The target is an integron cassette protein domain-containing protein from the Burkholderia cepacia complex.

Target sequence: MREMSMPTIELQIFSPRWGHDDTYEIELERDHMEITRGANTARADWQDNADPAWSGWTVEGMMGNDSIHPPAVTQRMFQRVWTAWRGGEVDDAQAEAELQALADWINAVTRAKPRTDFWRAYF

Starting nanobody, numbered sequentially: QLQLVESGGGLVQAGGSMRLSCAASRNIIRDIMGWHRQAPGKQRELVAKIFVYFTVYADSVKGRFTISRDNTKNTVYLQMNSLKVEDTAVYYCAAVDITTGEEYWGQGTQVTVSS

The predicted pose of the binder on its target:
């Protein structure tokens, strides 16, 4: 039996619009990444000599229009973990740990909405 | 809890290079790690910070200093190139736990740049 991809990673990301956590399923493959919440999927396809091509839902659309970050910033964060994993900079366990750290950071910033300087003070 | 221990400081000539290290007592994947410095008579200032792959630098060091991390060694580095006399300061490693907001600080390491 060969394992050609990581297991799907589940993250809990707080939705300030609905007041509860939503389950996000992250799939990392060499030719693509998918971020799925229920029926909504944001997909990035690998491209040689170009930035990955995103399609489907936007990351902002899945997390609500009231995201505490511009969609491109959040999307770029997830993309960077994927491309680091794809390029062998990190193994499966490290990539999962980094995705969890991003989710925790998003949750901390989102739940502390009145602390708008969090991004500027630390990122 | 988290303990941070800086090393690598010392005396260096202007134009030289030096690398500071910050060893952490646990993994730092979920921490915002940073270097701050304080020159005599001045307020402590952020030099560089890193979270996952994202970095921010003070304008005064951009292009000369590089922050990096090695999560397998629970260590953060500050590579300082093209050093200037005004870089003379005590350099502190700092961490912020992103879930609790708790701050942790090292004891500092002196960097002295002579002309």
């Amino acid at each position: 039996m060969r394992e050609m991809s990581m297991p799907t990673i589940e993250l809990q990301i707080f939705s300030p619009r609905w007041g509860h956590d939503d389950t996000y399923e992250i799939e990392l493959e060499r030719d693509h990444m998918e971020i799925t919440r229920g029926a909504n999927t944001a997909r990035a396809d690998w491209q040689d000599n170009a930035d990955p091509a995103w399609s489907g839902w936007t990351v902002e659309g899945m997390m609500g229009n009231d995201s505490i970050h511009p969609p491109a910033v959040t999307q770029r964060m997830f993309q960077r973990v994927w491309t680091a994993w794809r390029g062998g900079e990190v193994d499966d366990a490290q990539a999962e740990a980094e995705l969890q750290a991003l989710a925790d950071w998003i949750n901390a910033v989102t739940r502390a909405k009145p602390r708008t300087d969090f991004w500027r003070a630390y990122f | 809890q988290l303990q941070l221990v800086e090393s690598g400081g010392g005396l260096v000539q202007a134009g030289g290079s030096m690398r500071l290290s910050c060893a952490a007592s646990r993994n730092i994947i979920r921490d915002i790690m940073g270097w701050h410095r304080q020159a005599p008579g001045k307020q402590r200032e952020l030099v560089a910070k890193i979270f996952v792959y994202f970095t921010v630098y003070a304008d005064s060091v951009k292009g000369r200093f590089t922050i990096s991390r090695d999560n397998t060694k629970n260590t953060v580095y500050l590579q300082m190139n093209s050093l200037k006399v005004e870089d003379t300061a005590v350099y502190y490693c700092a961490a912020v736990d992103i879930t609790t907001g708790e701050e942790y600080w090292g004891q500092g390491t002196q960097v002295t740049v002579s002309s």

All structures here are computed, and every effect on binding is a prediction, not a measurement.

The first design carries V52->A in the binder's CDR2, where the valine rests against the target's E98. Compared with the starting sequence, which serves as the baseline, the variant is predicted to bind more weakly. Alanine hardly reaches E98, and the binder's neighboring Y53 loses its hydrogen bond to that residue. New contacts with the target's L102 and V90 apparently do not compensate, and valine stays.

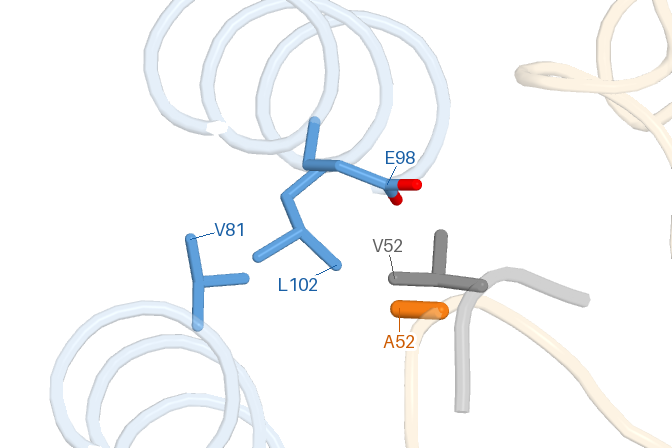
V52->A beside target V81, E98 and L102, with the old side chain gray, the new one orange and target residues blue. Dashes in these pictures mark polar contacts in a single prediction; some don't hold up in repeat predictions, and the text doesn't count them.

I29->V shortens a CDR1 side chain that lies against A97 and E98 on a target helix. For predicted binding, the mutation is harmful. Valine keeps both partners, so the contacts alone do not explain the loss, though the smaller residue may bury less surface.

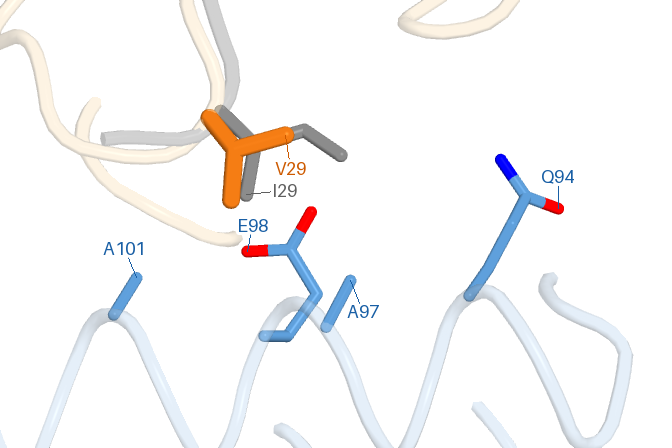
I29->V with target Q94, A97, E98 and A101.

F54->E puts an acid in CDR2, replacing a ring that touches the target's M77 and F123. With this mutation, the modeled complex seems more tightly bound, and the design becomes the baseline. Glutamate lies along the target's V73, R76 and M77 and forms a salt bridge with R76. The likely advantage is that its carboxylate pairs with a charge that phenylalanine leaves unused, while its methylene groups preserve some nonpolar contact.

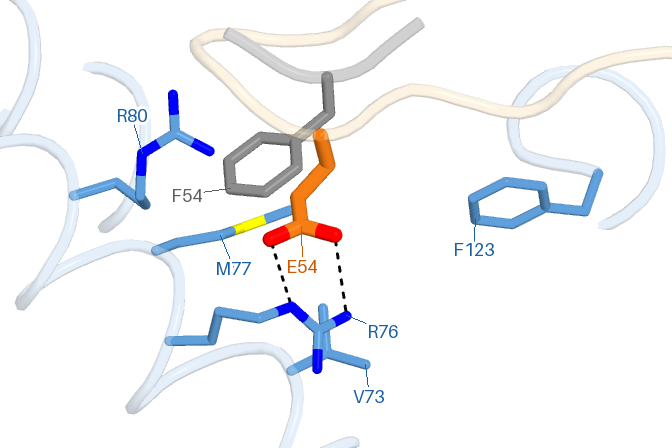
F54->E with target V73, R76, M77, R80 and F123.

F51->L replaces another CDR2 ring, this one seated against the target's helical A101, L102 and W105. After the mutation, predicted affinity is far lower. The complex cannot be modeled reliably, so leucine's contacts are unknown. A smaller, branched side chain may be unable to cover this hydrophobic patch.

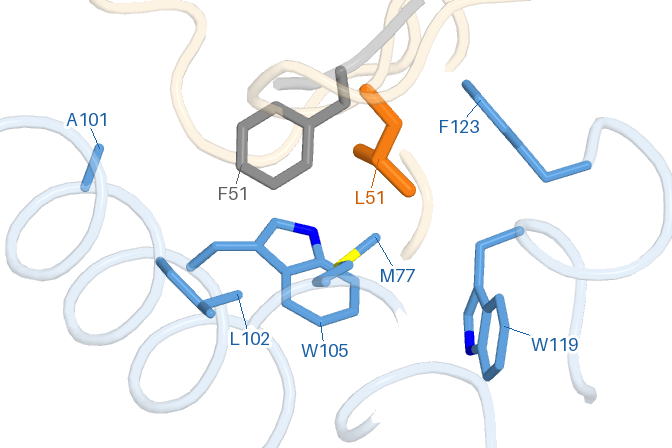
F51->L with target residues including A101, L102, W105 and F123.

F51->W offers a larger ring to the same target residues, A101, L102 and W105. Carrying tryptophan, the binder is expected to bind much less readily. No dependable arrangement of the complex emerges. Aromatic character alone seems insufficient, perhaps because the indole is too large for the space.

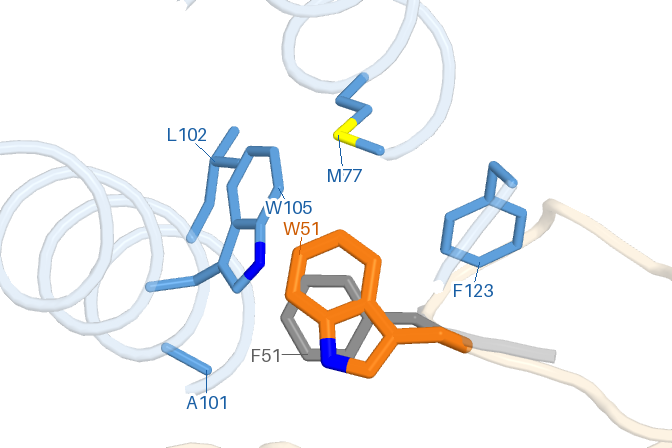
F51->W with target M77, A101, L102, W105 and F123.

F51->M exchanges the ring on that patch for a flexible, nonpolar chain. All told, this variant is predicted to bind far more weakly. Its placement is also uncertain. Taken together, leucine, tryptophan and methionine suggest that the site needs both the size and the flat shape of phenylalanine, which the baseline keeps.

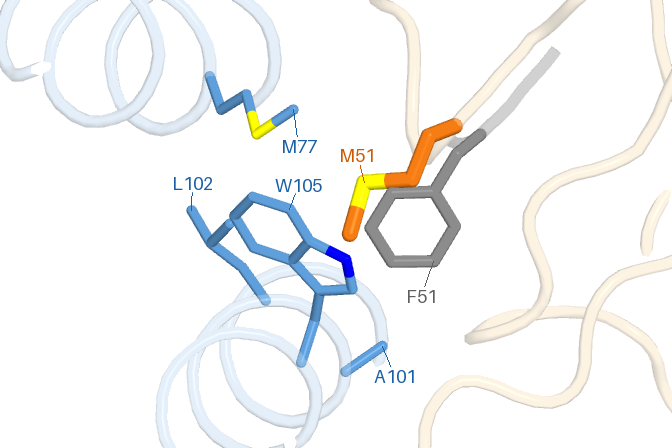
F51->M with target M77, A101, L102 and W105.

Y53->T removes a CDR2 tyrosine that spans the target's R80, V81, A84 and E98 and hydrogen-bonds to E98. Against the baseline, the variant's computed binding is much weaker. Threonine reaches only R80 and V81. The lost contacts may matter, or a side chain that branches so close to the backbone may fit this loop poorly.

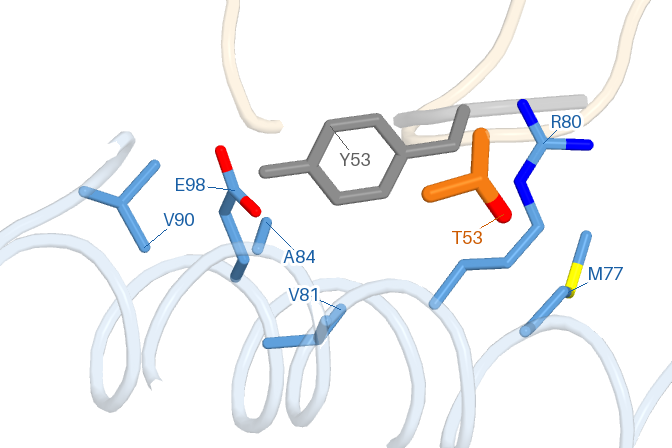
Y53->T with target residues including R80, V81, A84 and E98.

I32->L moves the branch point of a CDR1 residue that has no consistent target contact in the baseline. For predicted binding, the mutation is very harmful. Leucine meets the target's Y122 and F123, while the binder's K49 loses its contact with F123 and gains a hydrogen bond to the backbone of target A121. The added contacts may come at the price of rearranging this end of the target.

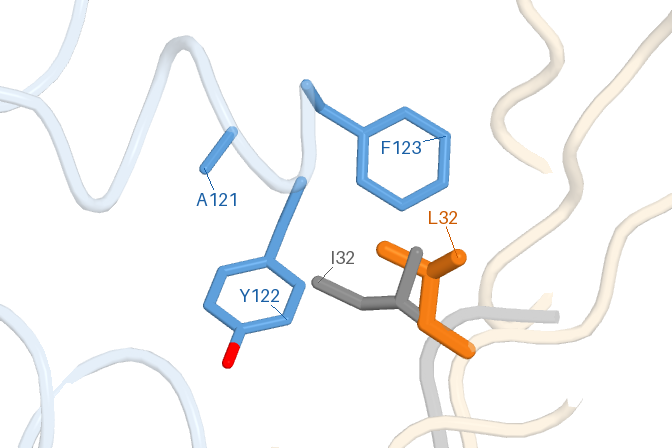
I32->L with target A121, Y122 and F123.

R30->G strips the side chain from a CDR1 arginine that only grazes the target's A101 in the baseline. With glycine, the modeled complex seems far more loosely bound. The marginal contact with A101 persists and offers no explanation. One possibility is that glycine makes the loop too flexible, and another is that the positive charge helps at a distance.

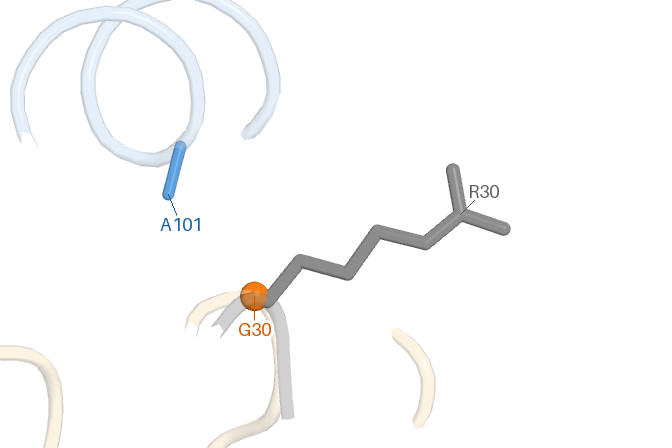
R30->G beside target A101.

E54->A removes the CDR2 glutamate that touches the target's V73 and M77 and pairs with its R76. After the mutation, predicted affinity is much lower, so glutamate is retained. The model gives no trustworthy placement for alanine. It presumably supplies neither the charge of glutamate nor the broad nonpolar surface of the original phenylalanine.

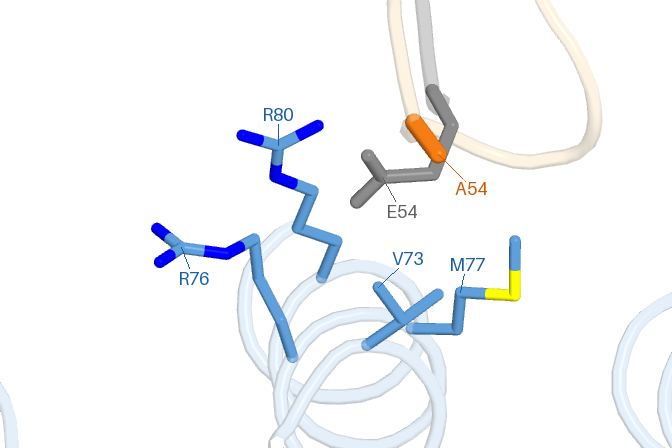
E54->A with target V73, R76, M77 and R80.

R30->P puts a rigid residue in place of the CDR1 arginine that skims the target's A101. The binder is now expected to engage the target far less readily, and its bound position is unresolved. Since glycine and proline both fare badly, arginine may support the loop's shape or contribute a useful charge. It remains in the baseline.

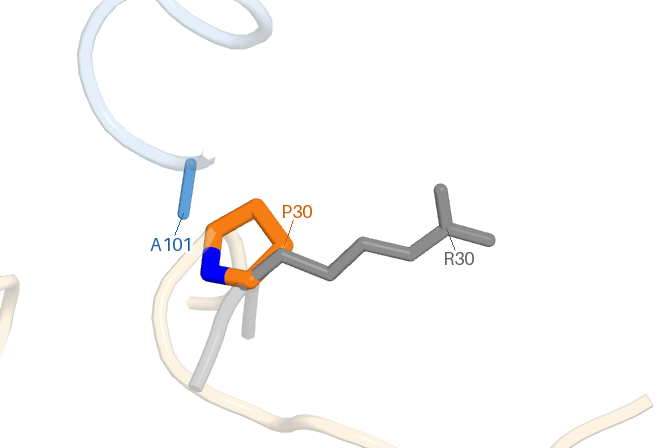
R30->P beside target A101.

Y53->G deletes the whole CDR2 side chain that covers the target's R80, V81, A84 and E98. All told, the variant is predicted to bind about as well as the baseline, which is left unchanged. Glycine's backbone hydrogen-bonds to R80, and the binder's V52 shifts from the target's E98 and L102 to its M77. The tyrosine ring therefore appears dispensable. Glycine may permit a compensating loop arrangement that threonine cannot adopt.

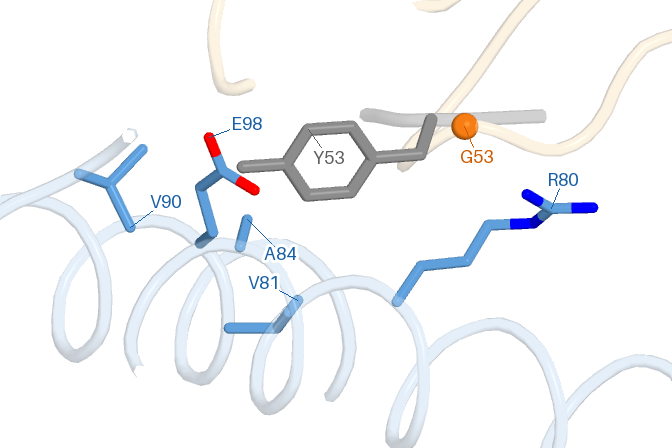
Y53->G with target R80, V81, A84, V90 and E98.

I98->V trims a residue in the binder's CDR3 that sits against the target's D104 and W105. Relative to the baseline, this variant is predicted to bind much more tightly, and it becomes the new baseline. Valine keeps both contacts and adds the target's A101, while the binder's adjacent T99 now touches D104 and hydrogen-bonds to it. Slightly less bulk probably lets the loop settle closer to the helix.

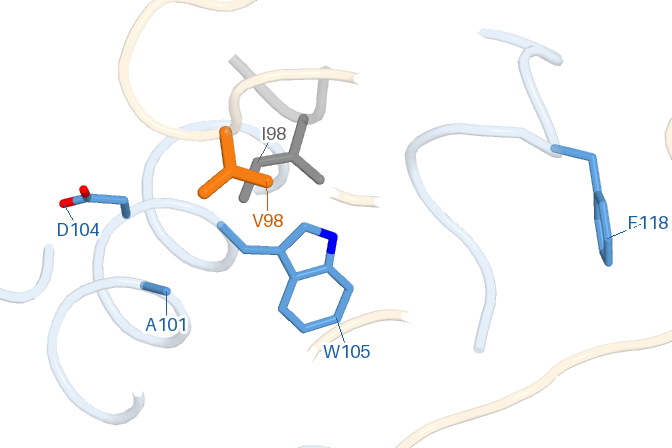
I98->V with target A101, D104, W105 and F118.

I32->V shortens the CDR1 isoleucine, which in this baseline contacts the target's W119, R120 and F123. For predicted binding, the mutation is detrimental. Valine touches the target's F118 and F123, and the binder's V96 also gains F118. However, the binder's H36 and L46 lose contact with target W119, and its K49 loses a hydrogen bond to the W119 backbone. Isoleucine is kept, and its particular shape may seat this target segment better than either valine or leucine does.

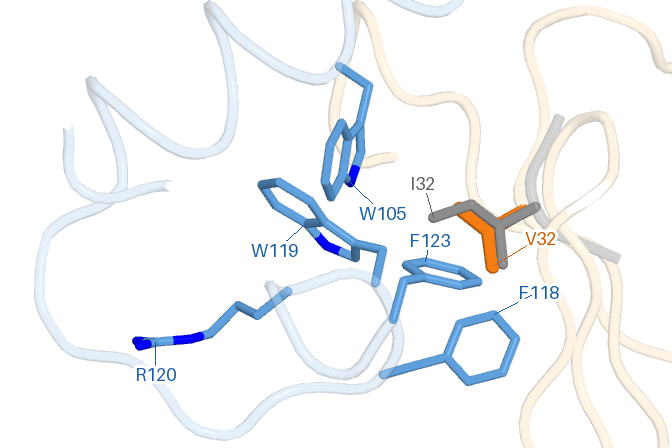
I32->V with target W105, F118, W119, R120 and F123.

M33->W enlarges a CDR1 residue that only brushes the target's W119. With this mutation, the modeled complex seems much more loosely bound. Tryptophan makes no more of that contact, while the binder's V98 parts from target A101 and its T99 no longer lies snugly against target D104. The extra bulk may disturb the nanobody's own packing and so displace CDR3.

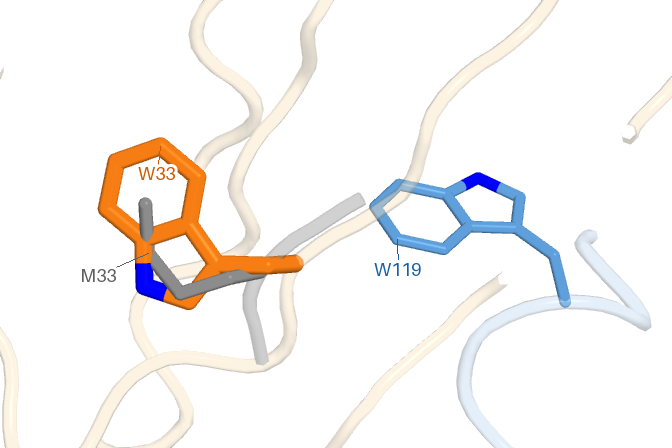
M33->W beside target W119.

A95->M lengthens a residue at the base of CDR3 that has only glancing contact with the target's W119. After the mutation, computed affinity is far lower. Methionine just reaches the target's F118, and the binder's R30 gains contact with target A101. Meanwhile, binder I32 loses target R120, and binder L46 and K49 lose a contact and a hydrogen bond, respectively, with W119. A small residue here probably leaves room for that target segment to nestle in.

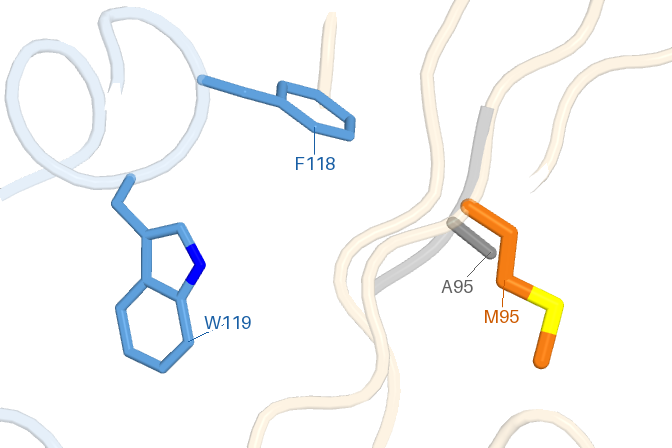
A95->M with target F118 and W119.

The best design overall combines F54->E and I98->V. It is predicted to bind far better than the starting nanobody, and its interface is modeled with confidence.

Final sequence: QLQLVESGGGLVQAGGSMRLSCAASRNIIRDIMGWHRQAPGKQRELVAKIFVYETVYADSVKGRFTISRDNTKNTVYLQMNSLKVEDTAVYYCAAVDVTTGEEYWGQGTQVTVSS

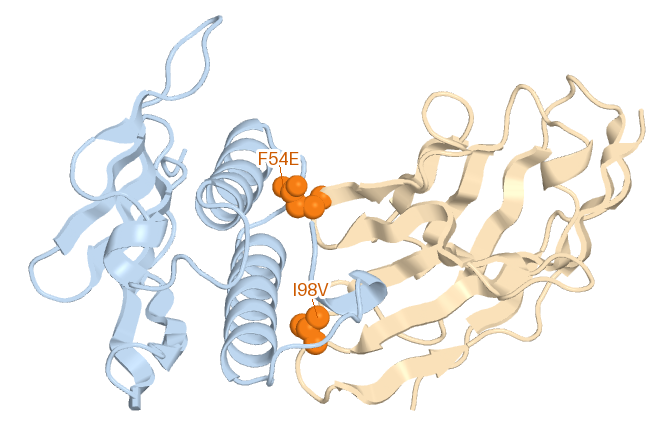
The whole final complex, with the target pale blue, the binder pale orange and the side chains from F54->E and I98->V as orange spheres.

The predictions favor a binder that fits the target's helices closely and complements the charges around them. In CDR2, this means phenylalanine at 51 against the target's A101, L102 and W105, valine at 52 against its E98 and L102, and glutamate at 54 paired with its R76. Position 53 accepts tyrosine or glycine, but threonine is strongly disfavored. In CDR3, a compact valine at 98 is preferred, apparently because it lets the binder's T99 reach the target's D104.

The models also favor isoleucine at binder positions 29 and 32. The latter joins the binder's H36, L46, K49 and V96 in holding the target segment from F118 to F123, where binder E103 forms a salt bridge with target R120, although those supporting residues are untested by mutation. The changes to avoid are added bulk at binder positions 33 and 95, glycine or proline at 30, shorter side chains at 29, 32, 52 and 54, and hydrophobic substitutes of a different shape at 32 and 51.